The target is an AbiEi antitoxin C-terminal domain-containing protein from Pseudomonadota.

Target sequence, possibly a single domain: MEASATFSEQAVAIARSRGIARARDFRDAGIPPASITRLCEQGKLVRLARGLYQLADTDEIDAAHNVAEAARLAPHGVISLLSALQYHGLTTQLPHTVWICFHHKARVPRTLPFRIEAVRASGEAFEAGHMTADIEGVAVPITDPAKTIVDCFKYRSRVGLDVAIEALRDGLRQRKATHADLWRYATICRMQNVMRPYLESLT

Starting nanobody, with both chains numbered sequentially as shown: QLQLVESGGGLVQAGGSLRLSCTASGSTKLMGWFRQGPGKEREFVAVIYTRSGRAYYVDSVKGRFTISRDNAKNTLYLQMNSLKSEDTAVYYCAALPREAKTGDLYWGKGTRVTVSS

The predicted pose of the binder on its target:
Amino acid sequence: MEASATFSEQAVAIARSRGIARARDFRDAGIPPASITRLCEQGKLVRLARGLYQLADTDEIDAAHNVAEAARLAPHGVISLLSALQYHGLTTQLPHTVWICFHHKARVPRTLPFRIEAVRASGEAFEAGHMTADIEGVAVPITDPAKTIVDCFKYRSRVGLDVAIEALRDGLRQRKATHADLWRYATICRMQNVMRPYLESLT
Amino acid sequence: QLQLVESGGGLVQAGGSLRLSCTASGSTKLMGWFRQGPGKEREFVAVIYTRSGRAYYVDSVKGRFTISRDNAKNTLYLQMNSLKSEDTAVYYCAALPREAKTGDLYWGKGTRVTVSS
């Protein structure tokens, strides 16, 4: 069963799909006017005229929308790597594709309305460090911050070592990951030797 | 403080063309043109996202007006073709700064466009 979207999430989805949304579009969807006022005060919507609204910026909203759609259309996948880094606020990069990890035996959907970057893993390297994020009312399987960082080192040839190192620094600085969790996931993913120089230099 | 300076307004015969310009003093997410005709409320004309270049227009100007940007000059344009008397208005440039915390637009002083028959 899928969690319902908040009024704010529904309003953003309407504005995204319409380009320019009318007040009646929100009203017909049962969205209170106070939700629209709050989105404008938060800088997520711009009021163009009486009854006309537009998203203030589409790039982060498009990225979140595609992640939510990936969870709906590819339910066996776990949002990972650059997409998970972006969700956790551990990168300045904005991915143009959805980064997903699948179990090595899982079927990957052949046709999706967005591009994906898929990786495969098995055993505890796949199963460890899953959490659920609520994105646009969708329960999205995603790796937690520490597991995301370790996975970025594991897949550094695709993600970039500089991206992985930045995420590690930021994850520790922001207290989103602990050294203990990072070592535990590094052991599970066999990344201890790769990550040791960076973990030791950042203590 | 984001500052917006419009130019290019003037008197033009119906059916004619005119190009408006607006230079922004800083980085923006969104820029647009609005207009206020005699005795009317200010209305939306066109808007463009500064990064993607995606643009939206009010129905009454679709096919006649084109919004565009020169990112190097930080300048917004409105090319107005097939002008009609109902296009007579003060045209305002508006923008949302890149680092804006709210959706409140910043406004230029406006430039007058008069379309004569």

Every structure here is computed, and every verdict on binding comes from a prediction about the interface rather than a measurement.

## Serine at 49

The first swap, Y49->S, replaces a binder tyrosine that lies against target Q54, L55 and T58 and hydrogen-bonds to the L55 backbone. Should it be avoided?

Yes, predicted binding drops sharply, and no reliable bound structure emerges. Serine keeps a hydroxyl but probably lacks the reach and surface of the ring. Only improvements carry forward, so the starting sequence remains the best design so far.

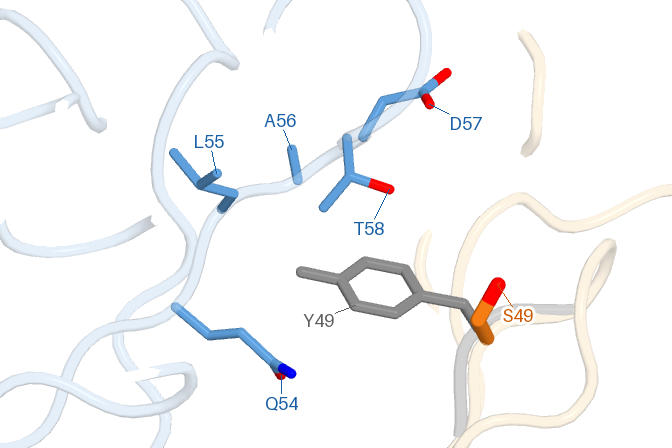
Y49->S is laid onto the earlier pose, with the old side chain gray, the new one orange and target residues Q54 through T58 blue. These views use one predicted model apiece and draw its polar contacts as dashes; the description keeps to bonds found in a majority of the models.

## Positions 56 and 101

Binder Y56 rests on target G19 and I20, while binder K101 only grazes target E41, Q42 and G43. Which direction does binding move with Y56->S/K101->I?

Downward, in the prediction. I101 gains a backbone hydrogen bond to target G43, but S56 keeps only the I20 contact. Losing the ring may be the cost, though the two swaps cannot be separated.

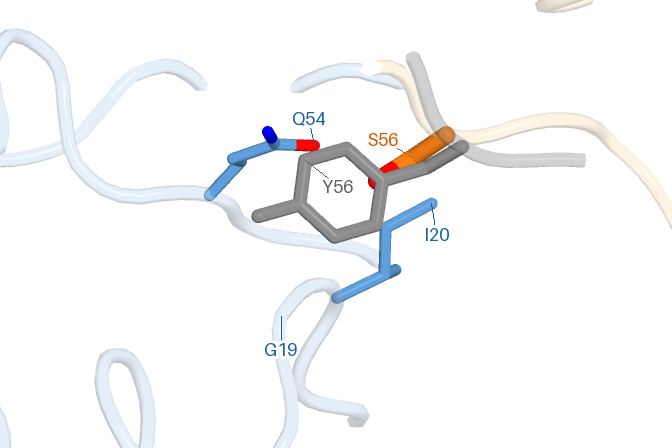
Y56->S is shown beside target G19, I20 and Q54.

## Positions 49 and 51

Y49->F/R51->L removes the hydroxyl that bonds to target L55 and the charge that pairs with target D59. Where does this variant stand against the best design so far?

Far behind in predicted binding. F49 still contacts target Q54 and A56 through T58, but L51 hardly reaches D59. Binder S52 picks up hydrogen bonds to D59, which apparently cannot make up for the two polar links lost.

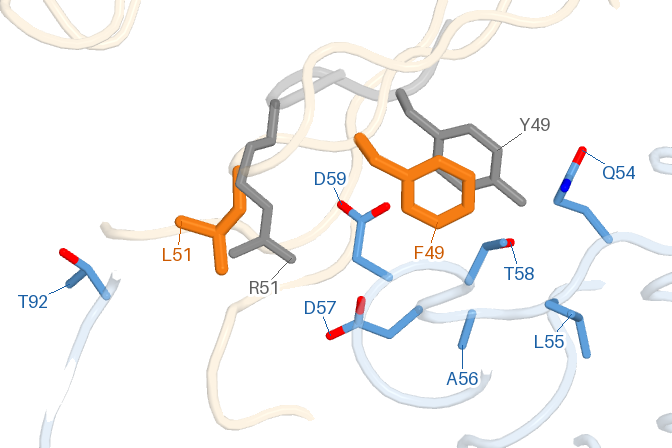
Y49->F/R51->L appears with target Q54 through D59.

## Positions 47 and 96

Binder V47 just brushes target Q54, and binder L96 sits against target A56. Should V47->Y/L96->V be avoided?

Yes, modelled binding falls steeply. Y47 looks busy, touching target I20 and hydrogen-bonding to Q54 and the G19 backbone. However, V96 trades target A56 for V46, and binder Y49 loses its contact with Q54. The added ring may compete with Y49, or the shorter residue at 96 may leave a gap.

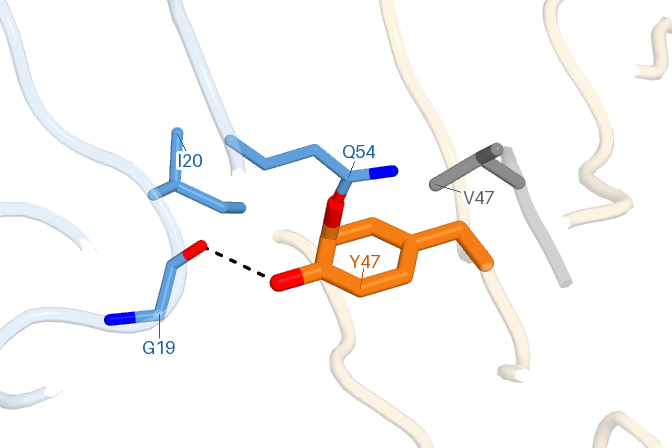
V47->Y is drawn with target G19, I20 and Q54.

## Asparagine at 103

The backbone of binder G103 hydrogen-bonds to the backbone of target C40. Which way does binding move with G103->N?

Sharply downward, by the prediction, and the nanobody cannot be placed with confidence. Having no side chain, glycine lets backbones approach closely and bend in unusual ways. Asparagine may hinder that here, although there are no trustworthy contacts to confirm it.

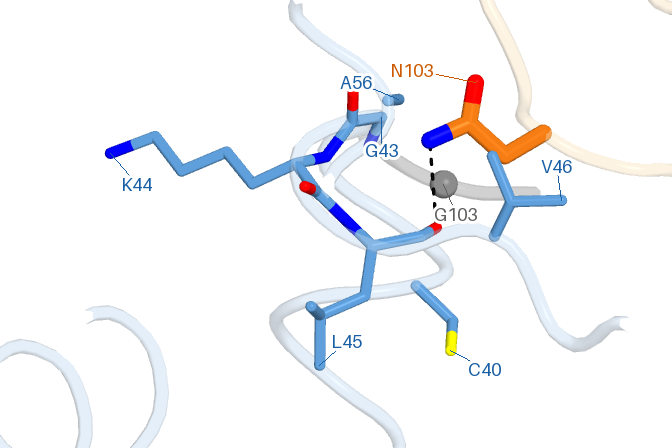
G103->N is shown near target C40, G43 through V46, and A56.

## Tryptophan at 49

Y49->W puts a larger ring where the tyrosine meets target Q54, L55 and T58. Where does it stand relative to the best design so far?

A long way behind in computed binding, with no dependable pose. Being aromatic seems insufficient here. Tryptophan has a different outline and carries its hydrogen-bond donor elsewhere, so it probably cannot reproduce the link to the L55 backbone.

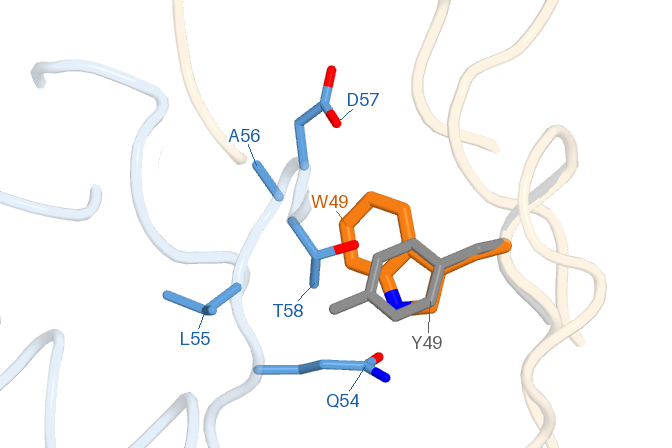
Y49->W is overlaid on the earlier pose beside target Q54 through T58.

## Positions 49 and 96

Y49->N/L96->M changes both the tyrosine bonded to target L55 and the leucine touching target A56. Is this a pair to avoid?

Yes, expected binding drops. N49 finds new hydrogen bonds to target D62 and the T58 backbone, and M96 spans target V46 and A56. But position 49 lets go of Q54 and L55, and binder T102 loses target E41. The new contacts seem to be worth less than the old.

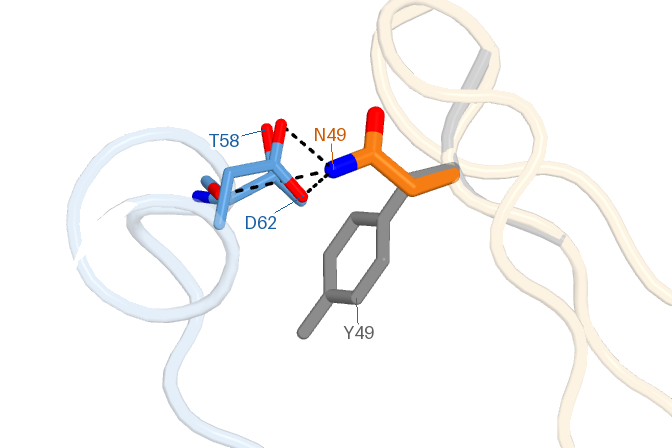
Y49->N is shown with target T58 and D62, the old binder laid onto the new pose.

## Tyrosine at 105

Binder L105 makes a hydrophobic contact with target V46. Which direction does binding take with L105->Y?

Downward, according to the prediction. Y105 reaches target L48 and hydrogen-bonds to Q54, but leaves V46. The nanobody shifts, parting binder Y49 from target Q54 and binder T102 from target E41. A local gain appears to cost fit elsewhere.

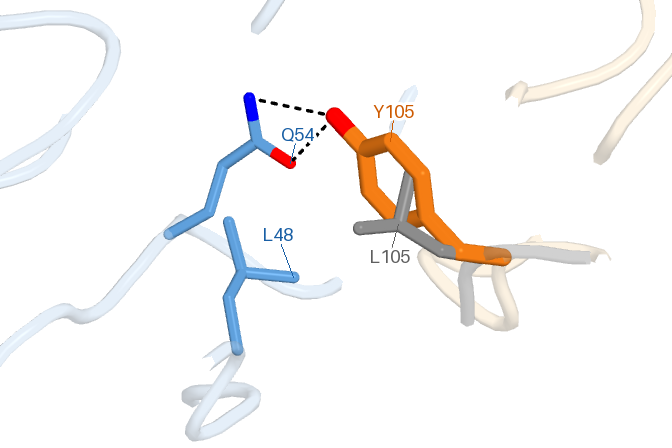
L105->Y appears beside target L48 and Q54, with the old binder overlaid on the new pose.

## Tyrosine at 103

G103->Y adds a large ring at the backbone contact with target C40. How does it compare with the best design so far, still the starting sequence?

It trails badly in predicted binding and yields no convincing complex. A bulky, rigid side chain is plausibly hard to accommodate where the two backbones meet.

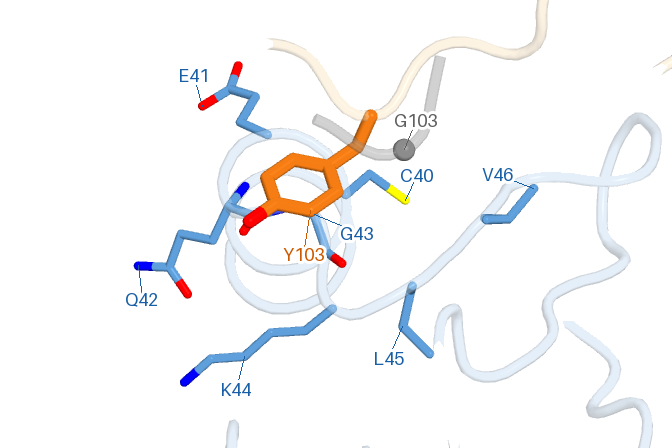
G103->Y is laid onto the earlier pose near target C40 through V46.

## Positions 30 and 55

Binder L30 leans on target V46, while binder A55 has no consistent partner on the target. Should L30->F/A55->T be avoided?

Yes, computed binding weakens. F30 keeps V46 and adds target Q54, binder L96 also reaches V46, and T55 still makes no steady contact. These contacts do not explain the decline.

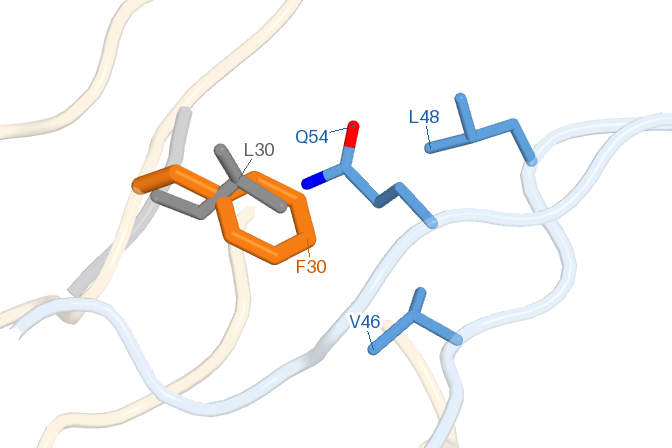
L30->F is drawn with target V46, L48 and Q54, the old binder placed on the new pose.

## Tyrosine at 96

L96->Y enlarges the binder residue that rests on target A56. Which way does binding go?

Steeply downward, in the model. Y96 touches both target V46 and A56, but binder Y49 loses its hydrogen bond to target L55. Binder L30 and F44 also come away from target V46 and L48, respectively. Despite new contacts with target I61 and D62, the extra bulk seems to unsettle the surrounding interface.

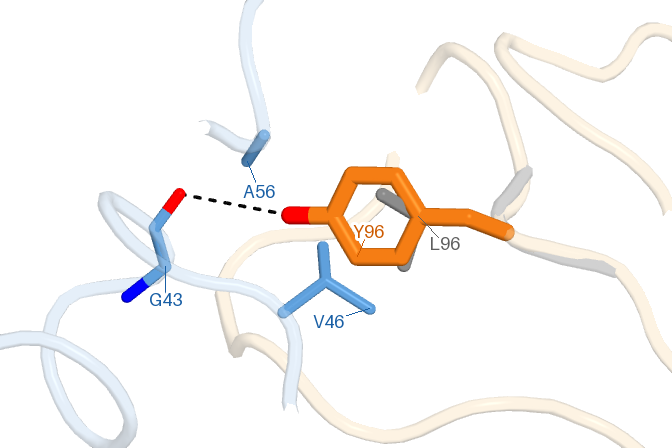
L96->Y is shown near target G43, V46 and A56, with the old binder laid onto the new pose.

## Positions 47 and 49

V47->Y/Y49->F adds a ring where valine skims target Q54 and removes the hydroxyl that bonds to target L55. Where does this variant stand against the best design so far?

Far behind in modelled binding, without a reliable pose. Crowding near Q54 and a missing hydrogen bond are both plausible causes, but neither swap has been tried alone.

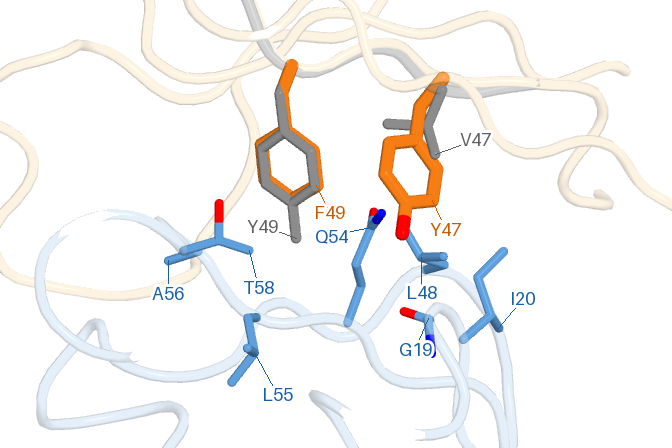
V47->Y/Y49->F is overlaid on the earlier pose among target residues including G19, I20, Q54 and L55.

## Positions 47 and 103

V47->S/G103->Q alters the valine at the edge of target Q54 and the glycine bonded to target C40. Should the pair be avoided?

No, it boosts predicted binding, and both swaps carry forward into the new best design so far. S47 hydrogen-bonds to Q54, while Q103 lies against C40 and bonds to the backbone of target R47. Binder L30 moves from target V46 to Q54, and binder T102 loosens from target E41.

Serine may suit Q54 by offering a polar partner with little bulk. Glutamine, longer than asparagine and more flexible than tyrosine, may find room where they could not. This variant alone cannot tell us which swap helps.

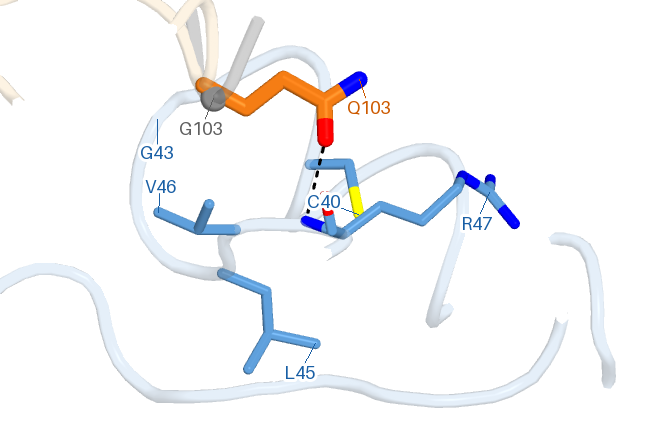
G103->Q appears with target C40, G43 and L45 through R47.

## Positions 30 and 96

In the updated binder, L30 touches target Q54 and L96 touches target A56. Which direction does binding move with L30->I/L96->N?

Sharply downward, as computed. I30 contacts target V46, Q54 and A56, while N96 leaves A56 for V46. A polar amide may be poorly suited to this hydrophobic patch, though the different branching at 30 could also contribute.

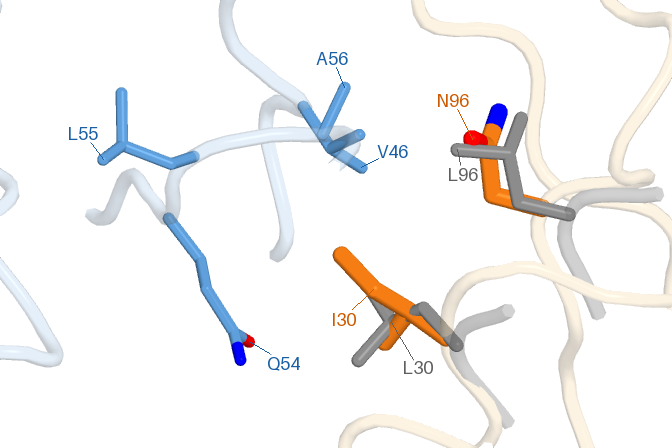
L30->I/L96->N is shown with target V46, Q54, L55 and A56.

## Positions 49 and 54

Binder Y49 now lies along target Q54, L55, D57 and T58, still bonded to L55, while binder R54 only grazes target D62. Where does Y49->L/R54->A stand relative to the best design so far?

Far behind in expected binding. L49 scarcely meets Q54 and L55, and A54 has no steady partner. The pose shifts, pulling binder L96 off target A56 and binder L105 off target V46. Given the earlier swaps at 49, losing tyrosine is the likelier cause.

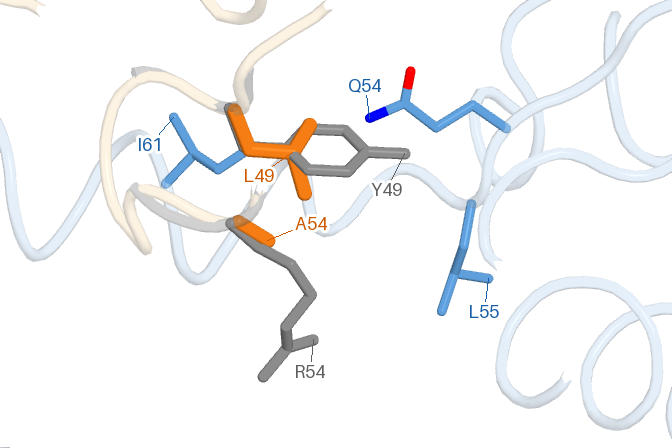
Y49->L/R54->A is drawn near target Q54, L55 and I61, with the old binder on the new pose.

## Positions 102 and 105

Binder T102 lightly brushes target E41 and G43, and binder L105 sits on target V46. Should T102->N/L105->W be avoided?

Not necessarily; predicted binding is about the same, so the best design so far is unchanged. N102 remains peripheral. W105 keeps V46, adds target L48 and hydrogen-bonds to the R47 backbone. Retaining V46 may be why tryptophan is tolerated where tyrosine was not, though the added contacts bring no evident benefit.

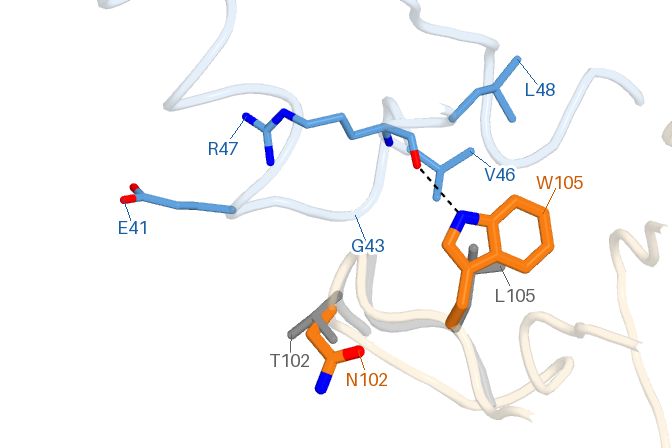
T102->N/L105->W appears beside target E41, G43 and V46 through L48.

## Tyrosine at 29

Binder K29 rests against target D57. Which way does binding move with K29->Y?

A long way down, in the prediction. Y29 reaches target A56, E60 and I61, and the nanobody shifts. Binder Y49 loses its packing against target L55 and T58, and binder L96 leaves A56. Lysine's positive charge probably suits the acidic D57, whereas the ring seems to favor a poorer overall fit.

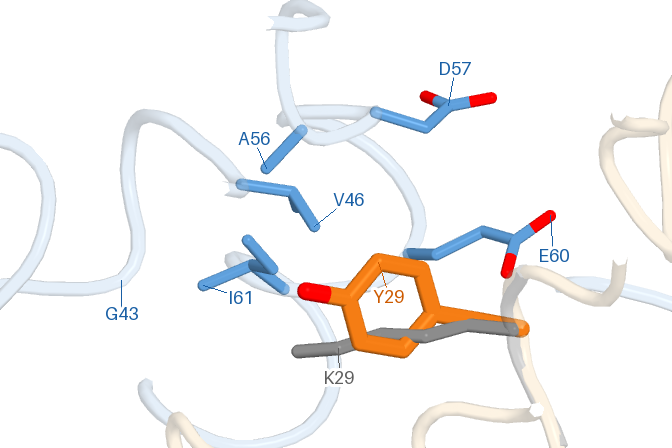
K29->Y is shown with target A56, D57, E60 and I61, the old binder overlaid on the new pose.

## Glycine at 103

Q103->G removes the glutamine that touches target C40 and bonds to target R47, leaving binder S47 in place. Where does this variant stand against the best design so far?

Ahead in predicted binding, so the swap is kept. G103 regains its backbone hydrogen bond to C40, and binder L30 recovers target V46. Glutamine is tolerated alongside S47, but glycine appears to fit better, probably by letting the backbones pair.

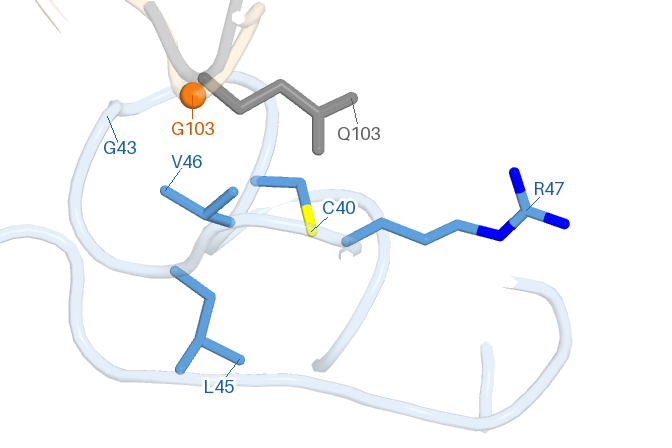
Q103->G is drawn with target C40, G43 and L45 through R47.

## What this target wants

The best design overall is: QLQLVESGGGLVQAGGSLRLSCTASGSTKLMGWFRQGPGKEREFVASIYTRSGRAYYVDSVKGRFTISRDNAKNTLYLQMNSLKSEDTAVYYCAALPREAKTGDLYWGKGTRVTVSS

It differs from the start only by V47->S, which isolates that swap as the source of the predicted gain. Confidence in its modelled interface is moderate.

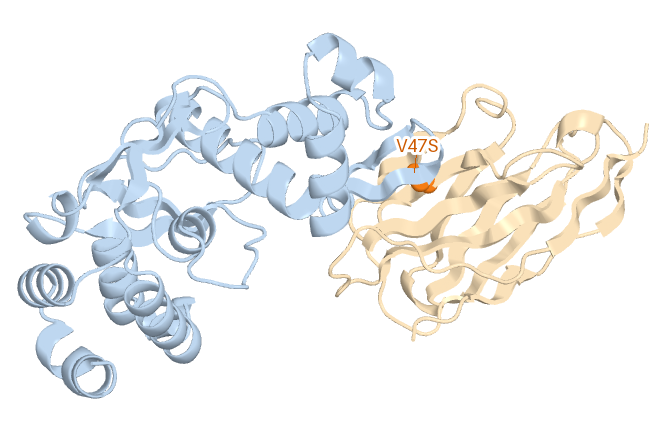
The final complex shows the target in pale blue and the binder in pale orange, with the V47->S side chain as orange spheres.

The predictions favor tyrosine at binder position 49, with its ring along target Q54, L55, D57 and T58 and its hydroxyl bonded to the L55 backbone. Every variant replacing it fares worse. They also favor a small, polar serine at 47 to engage target Q54, and glycine at 103 to pair with the backbone of target C40.

Around these, the favored binder keeps leucines at 30, 96 and 105 against the patch formed by target V46 and A56. Its aromatic F34, F44 and Y56 together cover target L48, I20 and G19. Its positive K29, R51 and R98 face target D57 and D59, and binder E41 forms a salt bridge with target R50. Several of these positions are never swapped, or only in pairs, so their individual roles are less certain.

The predictions argue against tyrosine at 29, 96, 103 or 105, and probably at 47, as well as asparagine at 103. Larger side chains often collect new contacts while disturbing established ones, so judge each swap by what happens across the whole interface, especially around binder Y49.